Student: The target is a bacterial thioredoxin-dependent peroxiredoxin: MSPASRETPLPAGTPAPDFTLPVTPDQRVSLSELRGRPVILAFYPADWSPVCGDQMALYNQILPEFAKAGAELLGISVDGVWCHRAFAEDRHLHFPLLADFEPKGEVARRYGVYREDEGTTERALFVIDGDGIIRWSYRSPVGVNPGADGILDALDKLAAGAHTSQEVST

The starting minibinder is: SPLRPREEYPSEEAYYADFHRVQLEILRDKARRIESRREARRLERRVDRLKRRLRREGYSSSLFDDFMKVQVEVIKHKPR

Co-folded model of the target and the binder:
Amino acid sequence: MSPASRETPLPAGTPAPDFTLPVTPDQRVSLSELRGRPVILAFYPADWSPVCGDQMALYNQILPEFAKAGAELLGISVDGVWCHRAFAEDRHLHFPLLADFEPKGEVARRYGVYREDEGTTERALFVIDGDGIIRWSYRSPVGVNPGADGILDALDKLAAGAHTSQEVST
Amino acid sequence: SPLRPREEYPSEEAYYADFHRVQLEILRDKARRIESRREARRLERRVDRLKRRLRREGYSSSLFDDFMKVQVEVIKHKPR
Repeated sequence: MSPASRETPLPAGTPAPDFTLPVTPDQRVSLSELRGRPVILAFYPADWSPVCGDQMALYNQILPEFAKAGAELLGISVDGVWCHRAFAEDRHLHFPLLADFEPKGEVARRYGVYREDEGTTERALFVIDGDGIIRWSYRSPVGVNPGADGILDALDKLAAGAHTSQEVST
Repeated sequence: SPLRPREEYPSEEAYYADFHRVQLEILRDKARRIESRREARRLERRVDRLKRRLRREGYSSSLFDDFMKVQVEVIKHKPR
């Protein structure tokens, strides 16, 4: 089964493309800096968009479950750092929102989750292991909250075995 | 930048705002030297307590970026 078209999220088994994105006006985060820990990337269309509030609130509420797995959660959208700041402060989010702002959607494009017609990102999730390999990915319809079950299942599988690369299938 | 003597500030409010900025800079430096996940959790809890107290005192909005800076440093330096 051929996993990748240019319009689908990168599949399990793929090395996660590295990136360096602003979080605050004077701090940037690179994916490669997080080696040794699972990383959850939550791409979403835009701050304040429909569904986003419920999705982010869910993840904010269950951050302790991600922490038990040793995982870091990063939200990513095309909004700039100041829009993210306002959104995170208003919604009391306790995880970083990264600005895929300039060039717009460049990181989303590399992950196969940019919507050219809309100029925003898909609602998509990636679980990346400590070696930087995608272990699970999922694209939700933009208007549908994907929940956390897929993320938690993928994290449980990582915890169960470091040598699960041959068990990855989607 | 270091905290200046109190008399160099236009008000007590300005002084304590800067005092808390310096406090957060110290916590950011500690985050760069985290050696264990227990230390990271301890630092995160300390930051959360400070954030809650400062919200009640009216400083949270002016220091939001400084709090996020500490959180980002913890994430970048948390051990494997």

All structures and effects here come from prediction, not measurement, and real binding may differ.

The first variant changes binder Arg37 to Lys, Ser61 to Leu and Lys69 to Tyr. The first two only graze the target, while Lys69 forms a salt bridge with target Asp26 and a backbone hydrogen bond to Gln27. Does the grip weaken or strengthen?

Tutor: It is predicted to weaken greatly, with no reliable pose. Tyrosine cannot form that salt bridge, which may contribute, but the mutations are not tested separately. The start remains our working design.

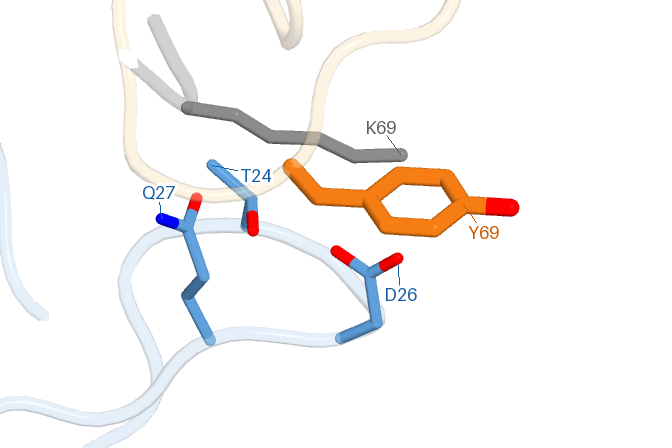
Lys69 to Tyr, overlaid on the earlier pose near target Asp26 and Gln27, with the old side chain gray, the new orange and target residues blue. Only one of the repeated predictions is pictured each time, with dashes for its possible hydrogen bonds; the text follows the consensus of the predictions, so the two can differ.

Student: Take binder Arg28 to Tyr, Arg41 to Trp, Phe64 to Arg and Arg80 to Thr. Only Phe64 makes substantial contact, against target Ala88 and Glu89. How does this compare with the working design?

Tutor: Predicted binding is comparable, so nothing is kept. Arg64 just brushes target Glu89, while Thr80 settles against Gly36, perhaps offsetting the lost packing.

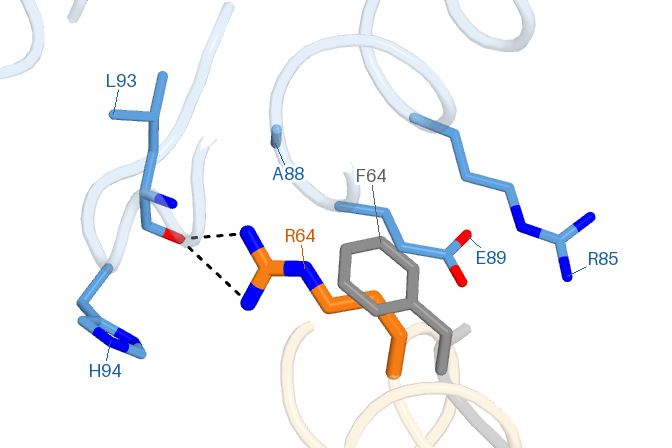
Phe64 to Arg beside target Arg85, Ala88 and Glu89.

Student: Binder Phe19, in the first helix, has no lasting contact, and Val72, in the third, rests on target Val23 and Gln27. True or false: Phe19 to Glu with Val72 to Ile changes binding very little.

Tutor: False; predicted binding improves, and this becomes the working design. Ile72 keeps the same partners and Glu19 has none, so the contacts don't explain the gain.

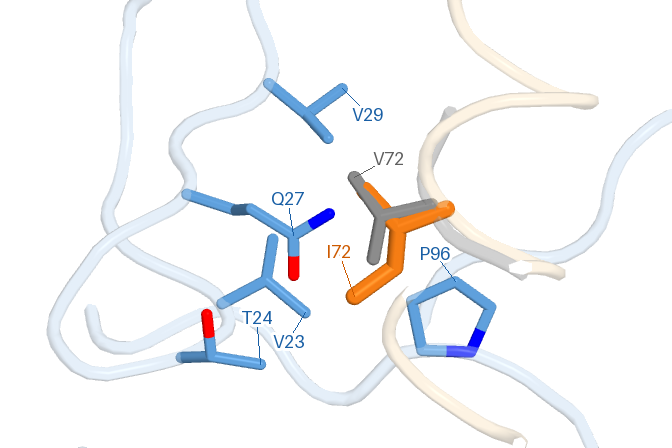
Val72 to Ile near target Val23, Gln27 and Val29.

Student: Are binder Lys69 to Asp, Glu73 to Ala, Ile75 to Met and Lys78 to Leu an upgrade? Lys69 and Glu73 hydrogen-bond to target Gln27, Ile75 lies against Glu72 and Pro96, and Lys78 pairs with Glu72's charge.

Tutor: No, a large predicted downgrade, without a dependable pose. Disturbing several polar contacts together may be too much, though no single mutation can be blamed.

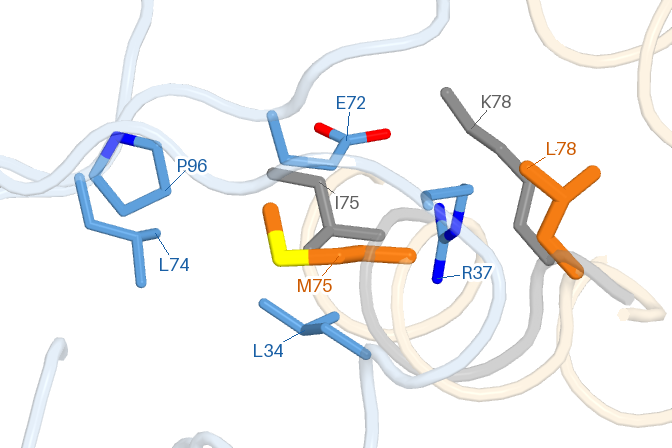
Ile75 to Met and Lys78 to Leu near target Arg37, Glu72 and Pro96.

Student: Now binder Ala17 to Arg, Glu44 to Met, Lys69 to Arg and Arg80 to Gln. Ala17 is away from the target, Glu44 is near its like-charged Glu72, Lys69 holds its Gln27, and Arg80 touches its Gly36. Is the grip weaker or stronger?

Tutor: Stronger, by prediction, and all four are carried forward. Binder Arg69 and Arg28 both gain salt bridges to target Asp26, and Gln80 meets Arg35, although binder Ser61 loses a hydrogen bond to Glu89. Better charge matching is a plausible reason, since Met44 also removes a repulsion.

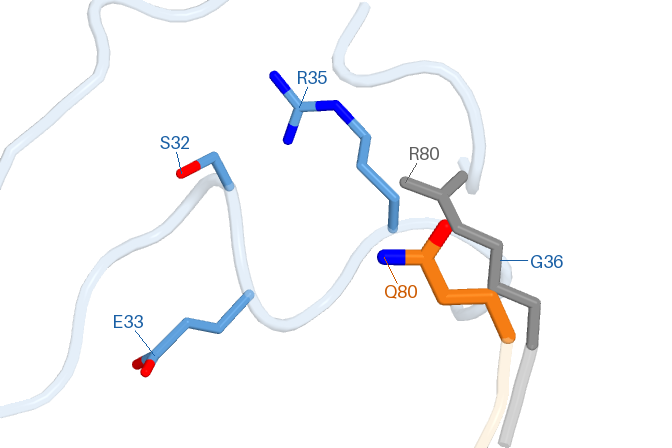
Arg80 to Gln beside target Arg35 and Gly36.

Student: How does binding compare after binder Arg37 to Tyr, Arg69 to Pro and Ile75 to Gln? Binder Arg37 hydrogen-bonds to the backbone of target Gly36, Arg69 holds Asp26 and Gln27, and Ile75 leans on Glu72 and Pro96.

Tutor: It is predicted to be far worse, and no convincing pose emerges. Proline lacks a backbone NH and may disrupt the third helix, while glutamine makes a nonpolar contact polar. Any of the three could contribute.

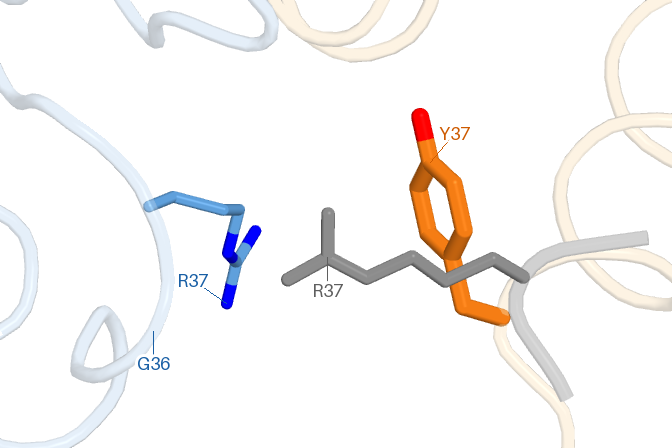
Binder Arg37 to Tyr, overlaid on the earlier pose near target Gly36 and Arg37.

Student: Binder Ser36, Glu57 and Ser62 make no stable target contact. True or false: Ser36 to Asp, Glu57 to Tyr and Ser62 to Arg change binding very little.

Tutor: False; predicted binding improves greatly, giving a new working design. The new side chains don't engage the target either, but the pose shifts. Binder Tyr16 reaches target His92, and Glu19 reaches Asn60 and His94, while some contacts with Asp26, Gln27 and Arg85 go. The effect seems indirect, perhaps through how the helices sit together.

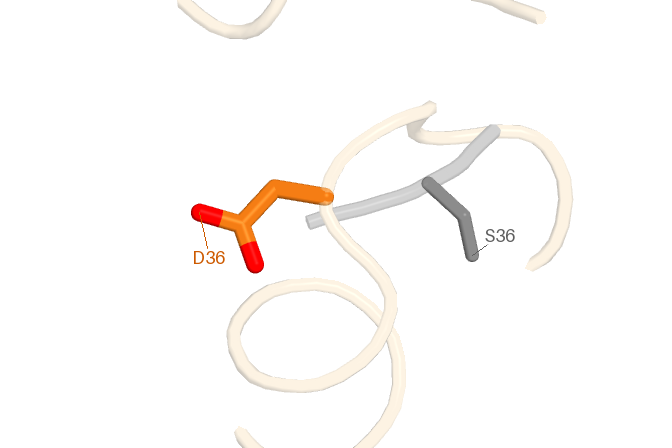
Ser36 to Asp, with no target residue near enough to draw.

Student: Are binder Glu19 to Phe, Lys30 to Asn and Phe64 to Thr an upgrade? Glu19 hydrogen-bonds to target Asn60, Lys30 forms a salt bridge with Glu72, and Phe64 covers Ala88 and Glu89.

Tutor: No, a predicted downgrade. Phe19 touches target Asn60 and His94 but cannot make the hydrogen bond, Asn30 gives up the salt bridge, and Thr64 loses contact. New packing elsewhere apparently fails to compensate.

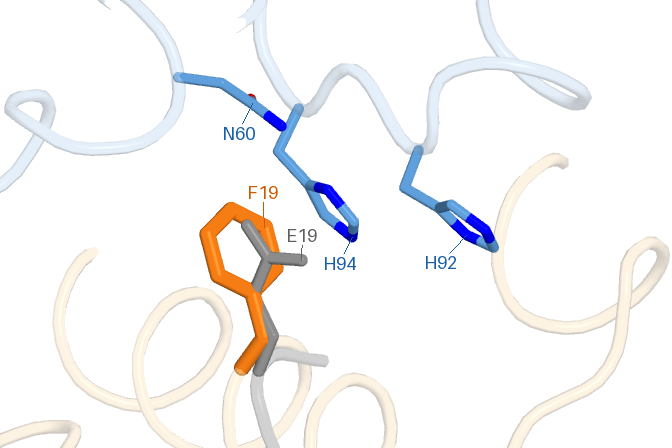
Glu19 to Phe near target Asn60, His92 and His94.

Student: Binder Tyr16 rests on target His92, and Phe67 on His94. Do Tyr16 to Phe and Phe67 to Leu weaken or strengthen the grip?

Tutor: They weaken it sharply in the prediction. Phe16 leaves target His92, Leu67 hardly reaches His94, and the pose shifts, costing binder Glu19 and His20 their hydrogen bonds. These histidines may need a closer fit than even conservative substitutions preserve.

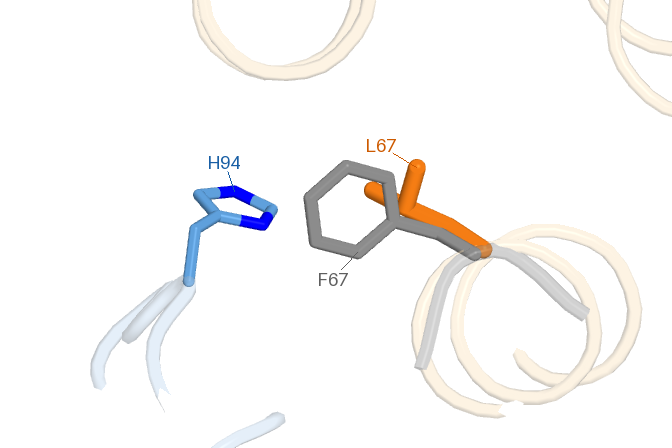
Phe67 to Leu beside target His94.

Student: What about binder Glu19 to Asp and Glu73 to Gln? Glu19 contacts target Asn60 and His94, and Glu73 now only skims Gln27. How does binding compare?

Tutor: It is expected to be similar, so the working design stays. Asp19 keeps the hydrogen bond to target Asn60, suggesting a shorter acid suffices. It leaves His94, but binder His20 packs there. Gln73 remains marginal.

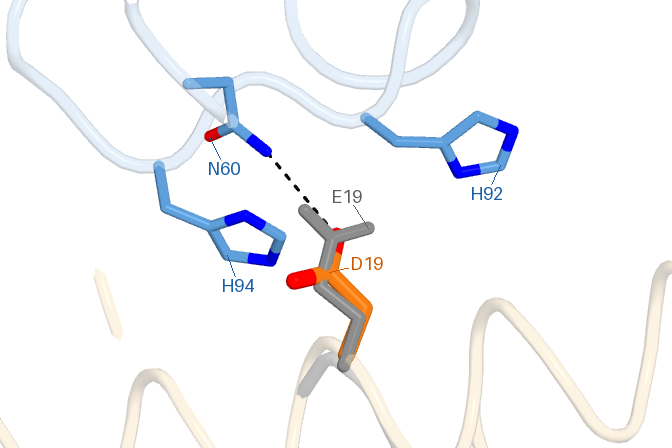
Glu19 to Asp near target Asn60 and His94.

Student: Binder Glu19, Gln23 and Phe67 all touch target His94, and Ile26 touches Pro64. True or false: Glu19 to Thr, Gln23 to Ala, Ile26 to Thr and Phe67 to Gln change binding very little.

Tutor: False; predicted binding deteriorates severely, leaving no trustworthy pose. Smaller or more polar side chains probably strip away much of the packing around target His94.

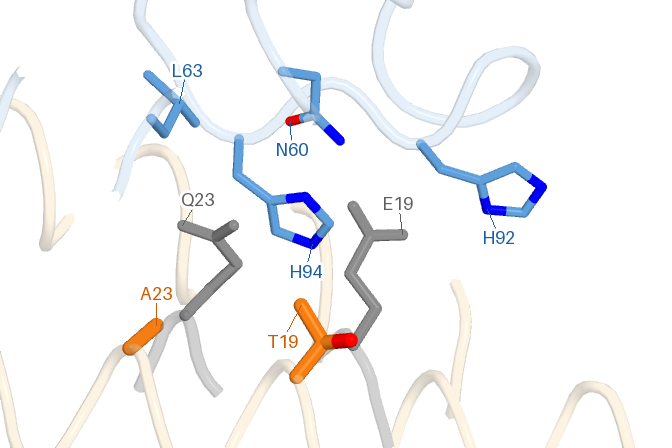
Glu19 to Thr and Gln23 to Ala, overlaid on the earlier pose near target Asn60, Leu63 and His94.

Student: Are binder Ile72 to Val and Lys78 to Glu an upgrade? Ile72 now sits among target Val23, Gln27, Val29 and Pro96, while Lys78 grazes target Arg37.

Tutor: No, more of a predicted sidegrade, and it isn't kept. Val72 retains only target Val23 and Gln27, and Glu78 stays peripheral. Either branched hydrophobic residue seems adequate at 72.

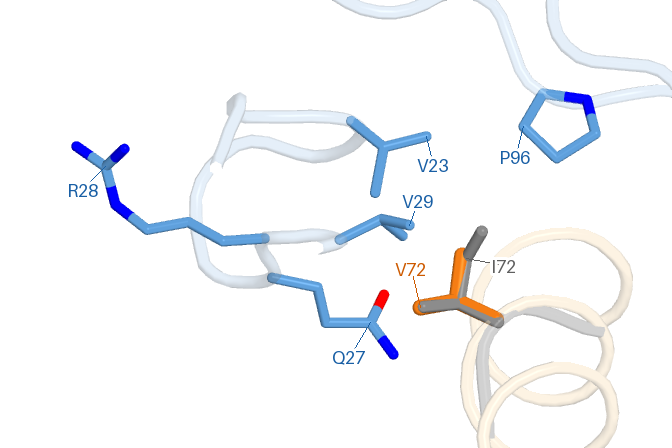
Ile72 to Val among target Val23, Gln27, Val29 and Pro96.

Student: Binder Tyr16 lies against target His92, and Pro79, in the tail, against target Arg37. Do Tyr16 to Gln and Pro79 to Trp loosen or tighten the grip?

Tutor: They loosen it greatly, according to the prediction. Trp79 spreads over target Glu33, Leu34, Gly36, Arg37 and Glu72, yet Gln16 loses His92, and binder Lys30 and Ser61 each give up some contact. Both variants replacing Tyr16 fare badly, which suggests it matters, though neither isolates it.

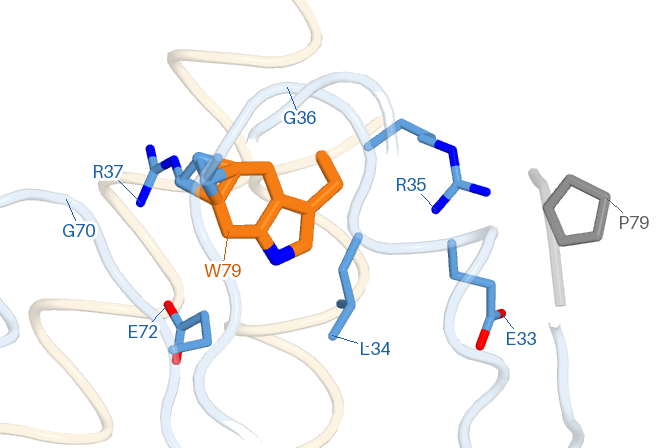
Pro79 to Trp near target Glu33, Leu34, Arg37 and Glu72, with the old binder overlaid on the new pose.

Student: Consider binder Gln23 to Asn, Met68 to His, Arg69 to Asp and Ile75 to Met. Gln23 touches target His94, Met68 touches His94 and Phe95, Arg69 holds Asp26 and Gln27, and Ile75 meets Leu34 and Glu72. How does this compare?

Tutor: Predicted binding is about equal, so we keep the working design. Asp69 loses the salt bridge, but Asn23 hydrogen-bonds to target His94, His68 to the Leu93 backbone, and Met75 adds Leu74 and Pro96. These gains may cover the loss; a positive charge at 69 appears dispensable here.

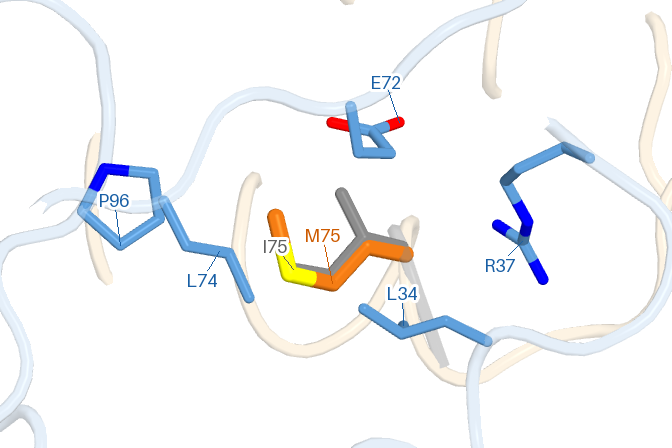
Ile75 to Met among target Leu34, Glu72, Leu74 and Pro96.

Student: True or false: binder Gln23 to Leu and Phe64 to Met change binding very little. Gln23 lies on target His94, and Phe64 on Ala88 and Glu89.

Tutor: False; the prediction is far worse. Leu23 loses contact, Met64 keeps only target Glu89, and binder Glu19 and Tyr59 lose interactions too. Since an earlier variant tolerates arginine at 64, losing the amide at 23 may matter more, though the pose has since shifted.

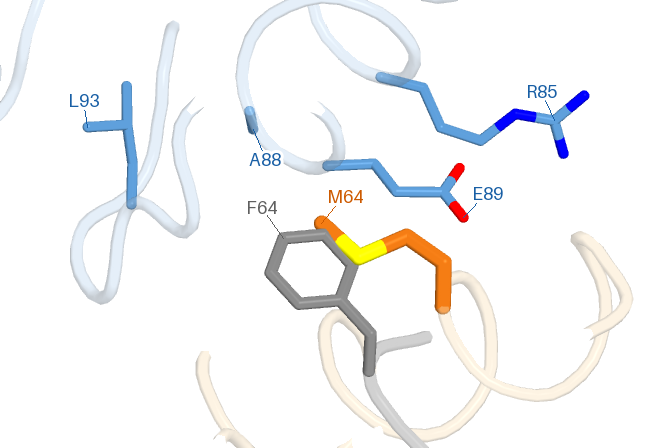
Phe64 to Met beside target Ala88 and Glu89.

Student: Are binder Gln23 to Asn and Ile75 to Met an upgrade by themselves? Gln23 touches target His94; Ile75 touches Leu34 and Glu72, with a backbone hydrogen bond to target Arg37.

Tutor: No, a predicted sidegrade, also not kept. Asn23 stays on target His94, and Met75 preserves the backbone bond while reaching Leu74 and Pro96. Both positions seem to accept similar chemistry, without benefiting from the extra packing.

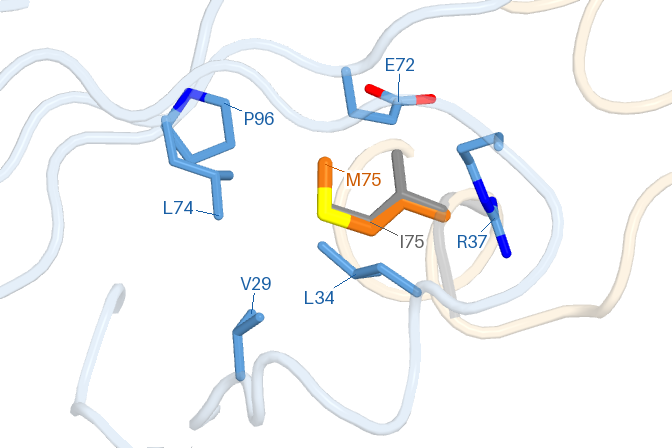
Ile75 to Met near target Leu34, Arg37, Leu74 and Pro96.

Student: Take binder Glu19 to Ile, Phe64 to Asp, Gln71 to Val and Ile72 to Ser. Glu19 bonds to target Asn60, Phe64 covers Ala88 and Glu89, Gln71 bonds to the His94 backbone, and Ile72 nestles by Val23, Val29 and Pro96. Is the grip weaker or stronger?

Tutor: Much weaker, as modelled. Ile19 and Val71 cannot make those hydrogen bonds, Ser72 keeps only target Gln27, and Asp64 brings negative charge near Glu89. The losses probably add up.

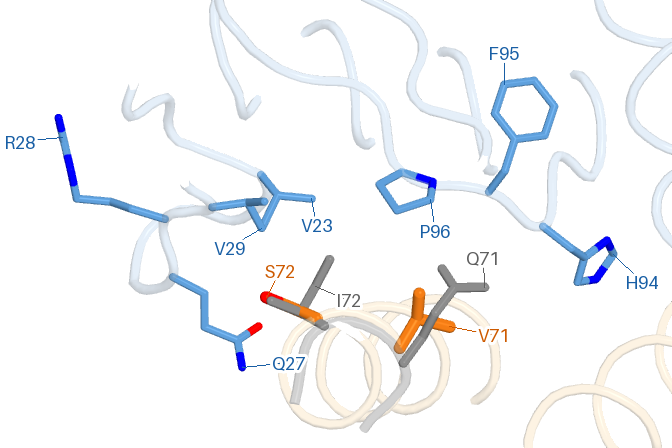
Ile72 to Ser and Gln71 to Val near target Val23, Val29, His94 and Pro96.

Student: Which design is best overall?

Tutor: The one combining Phe19 to Glu, Val72 to Ile, Ala17 to Arg, Glu44 to Met, Lys69 to Arg, Arg80 to Gln, Ser36 to Asp, Glu57 to Tyr and Ser62 to Arg. It has a confidently modelled interface and is predicted to bind far better than the start: SPLRPREEYPSEEAYYRDEHRVQLEILRDKARRIEDRREARRLMRRVDRLKRRLRRYGYSSRLFDDFMRVQIEVIKHKPQ

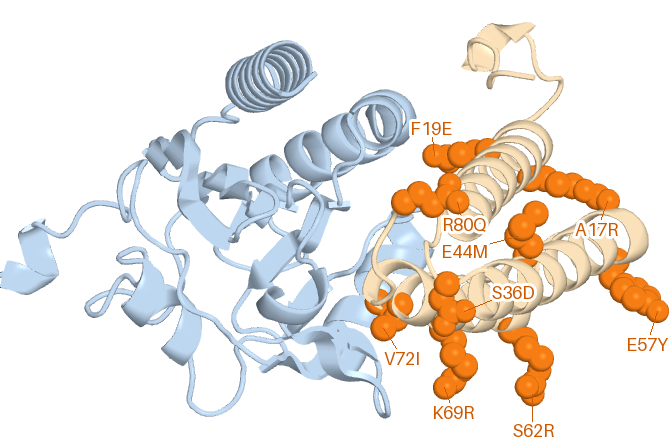
The final complex, with the target pale blue, the binder pale orange and side chains differing from the start as orange spheres.

Student: What does this target want from a binder?

Tutor: The predictions favor the first and third helices enclosing target His92 and His94, with tyrosine at binder position 16, an acid at 19 for target Asn60, an amide at 23 and phenylalanine at 67. Further along, they favor Gln71 for the target backbone, isoleucine or valine at 72, and isoleucine or methionine at 75. Binder Phe64 packs against target Ala88 and Glu89, though it is not always required. Binder Lys30, Asp65, Arg69 and Lys76 complement target Glu72, Arg85, Asp26 and Glu33, respectively. Asp36, Tyr57 and Arg62 help as a group, away from the interface.

The predictions disfavor thinning the packing around the histidines, removing several polar contacts together, and probably proline within the third helix. Because the mutations come in groups, preferences at single positions remain inferences.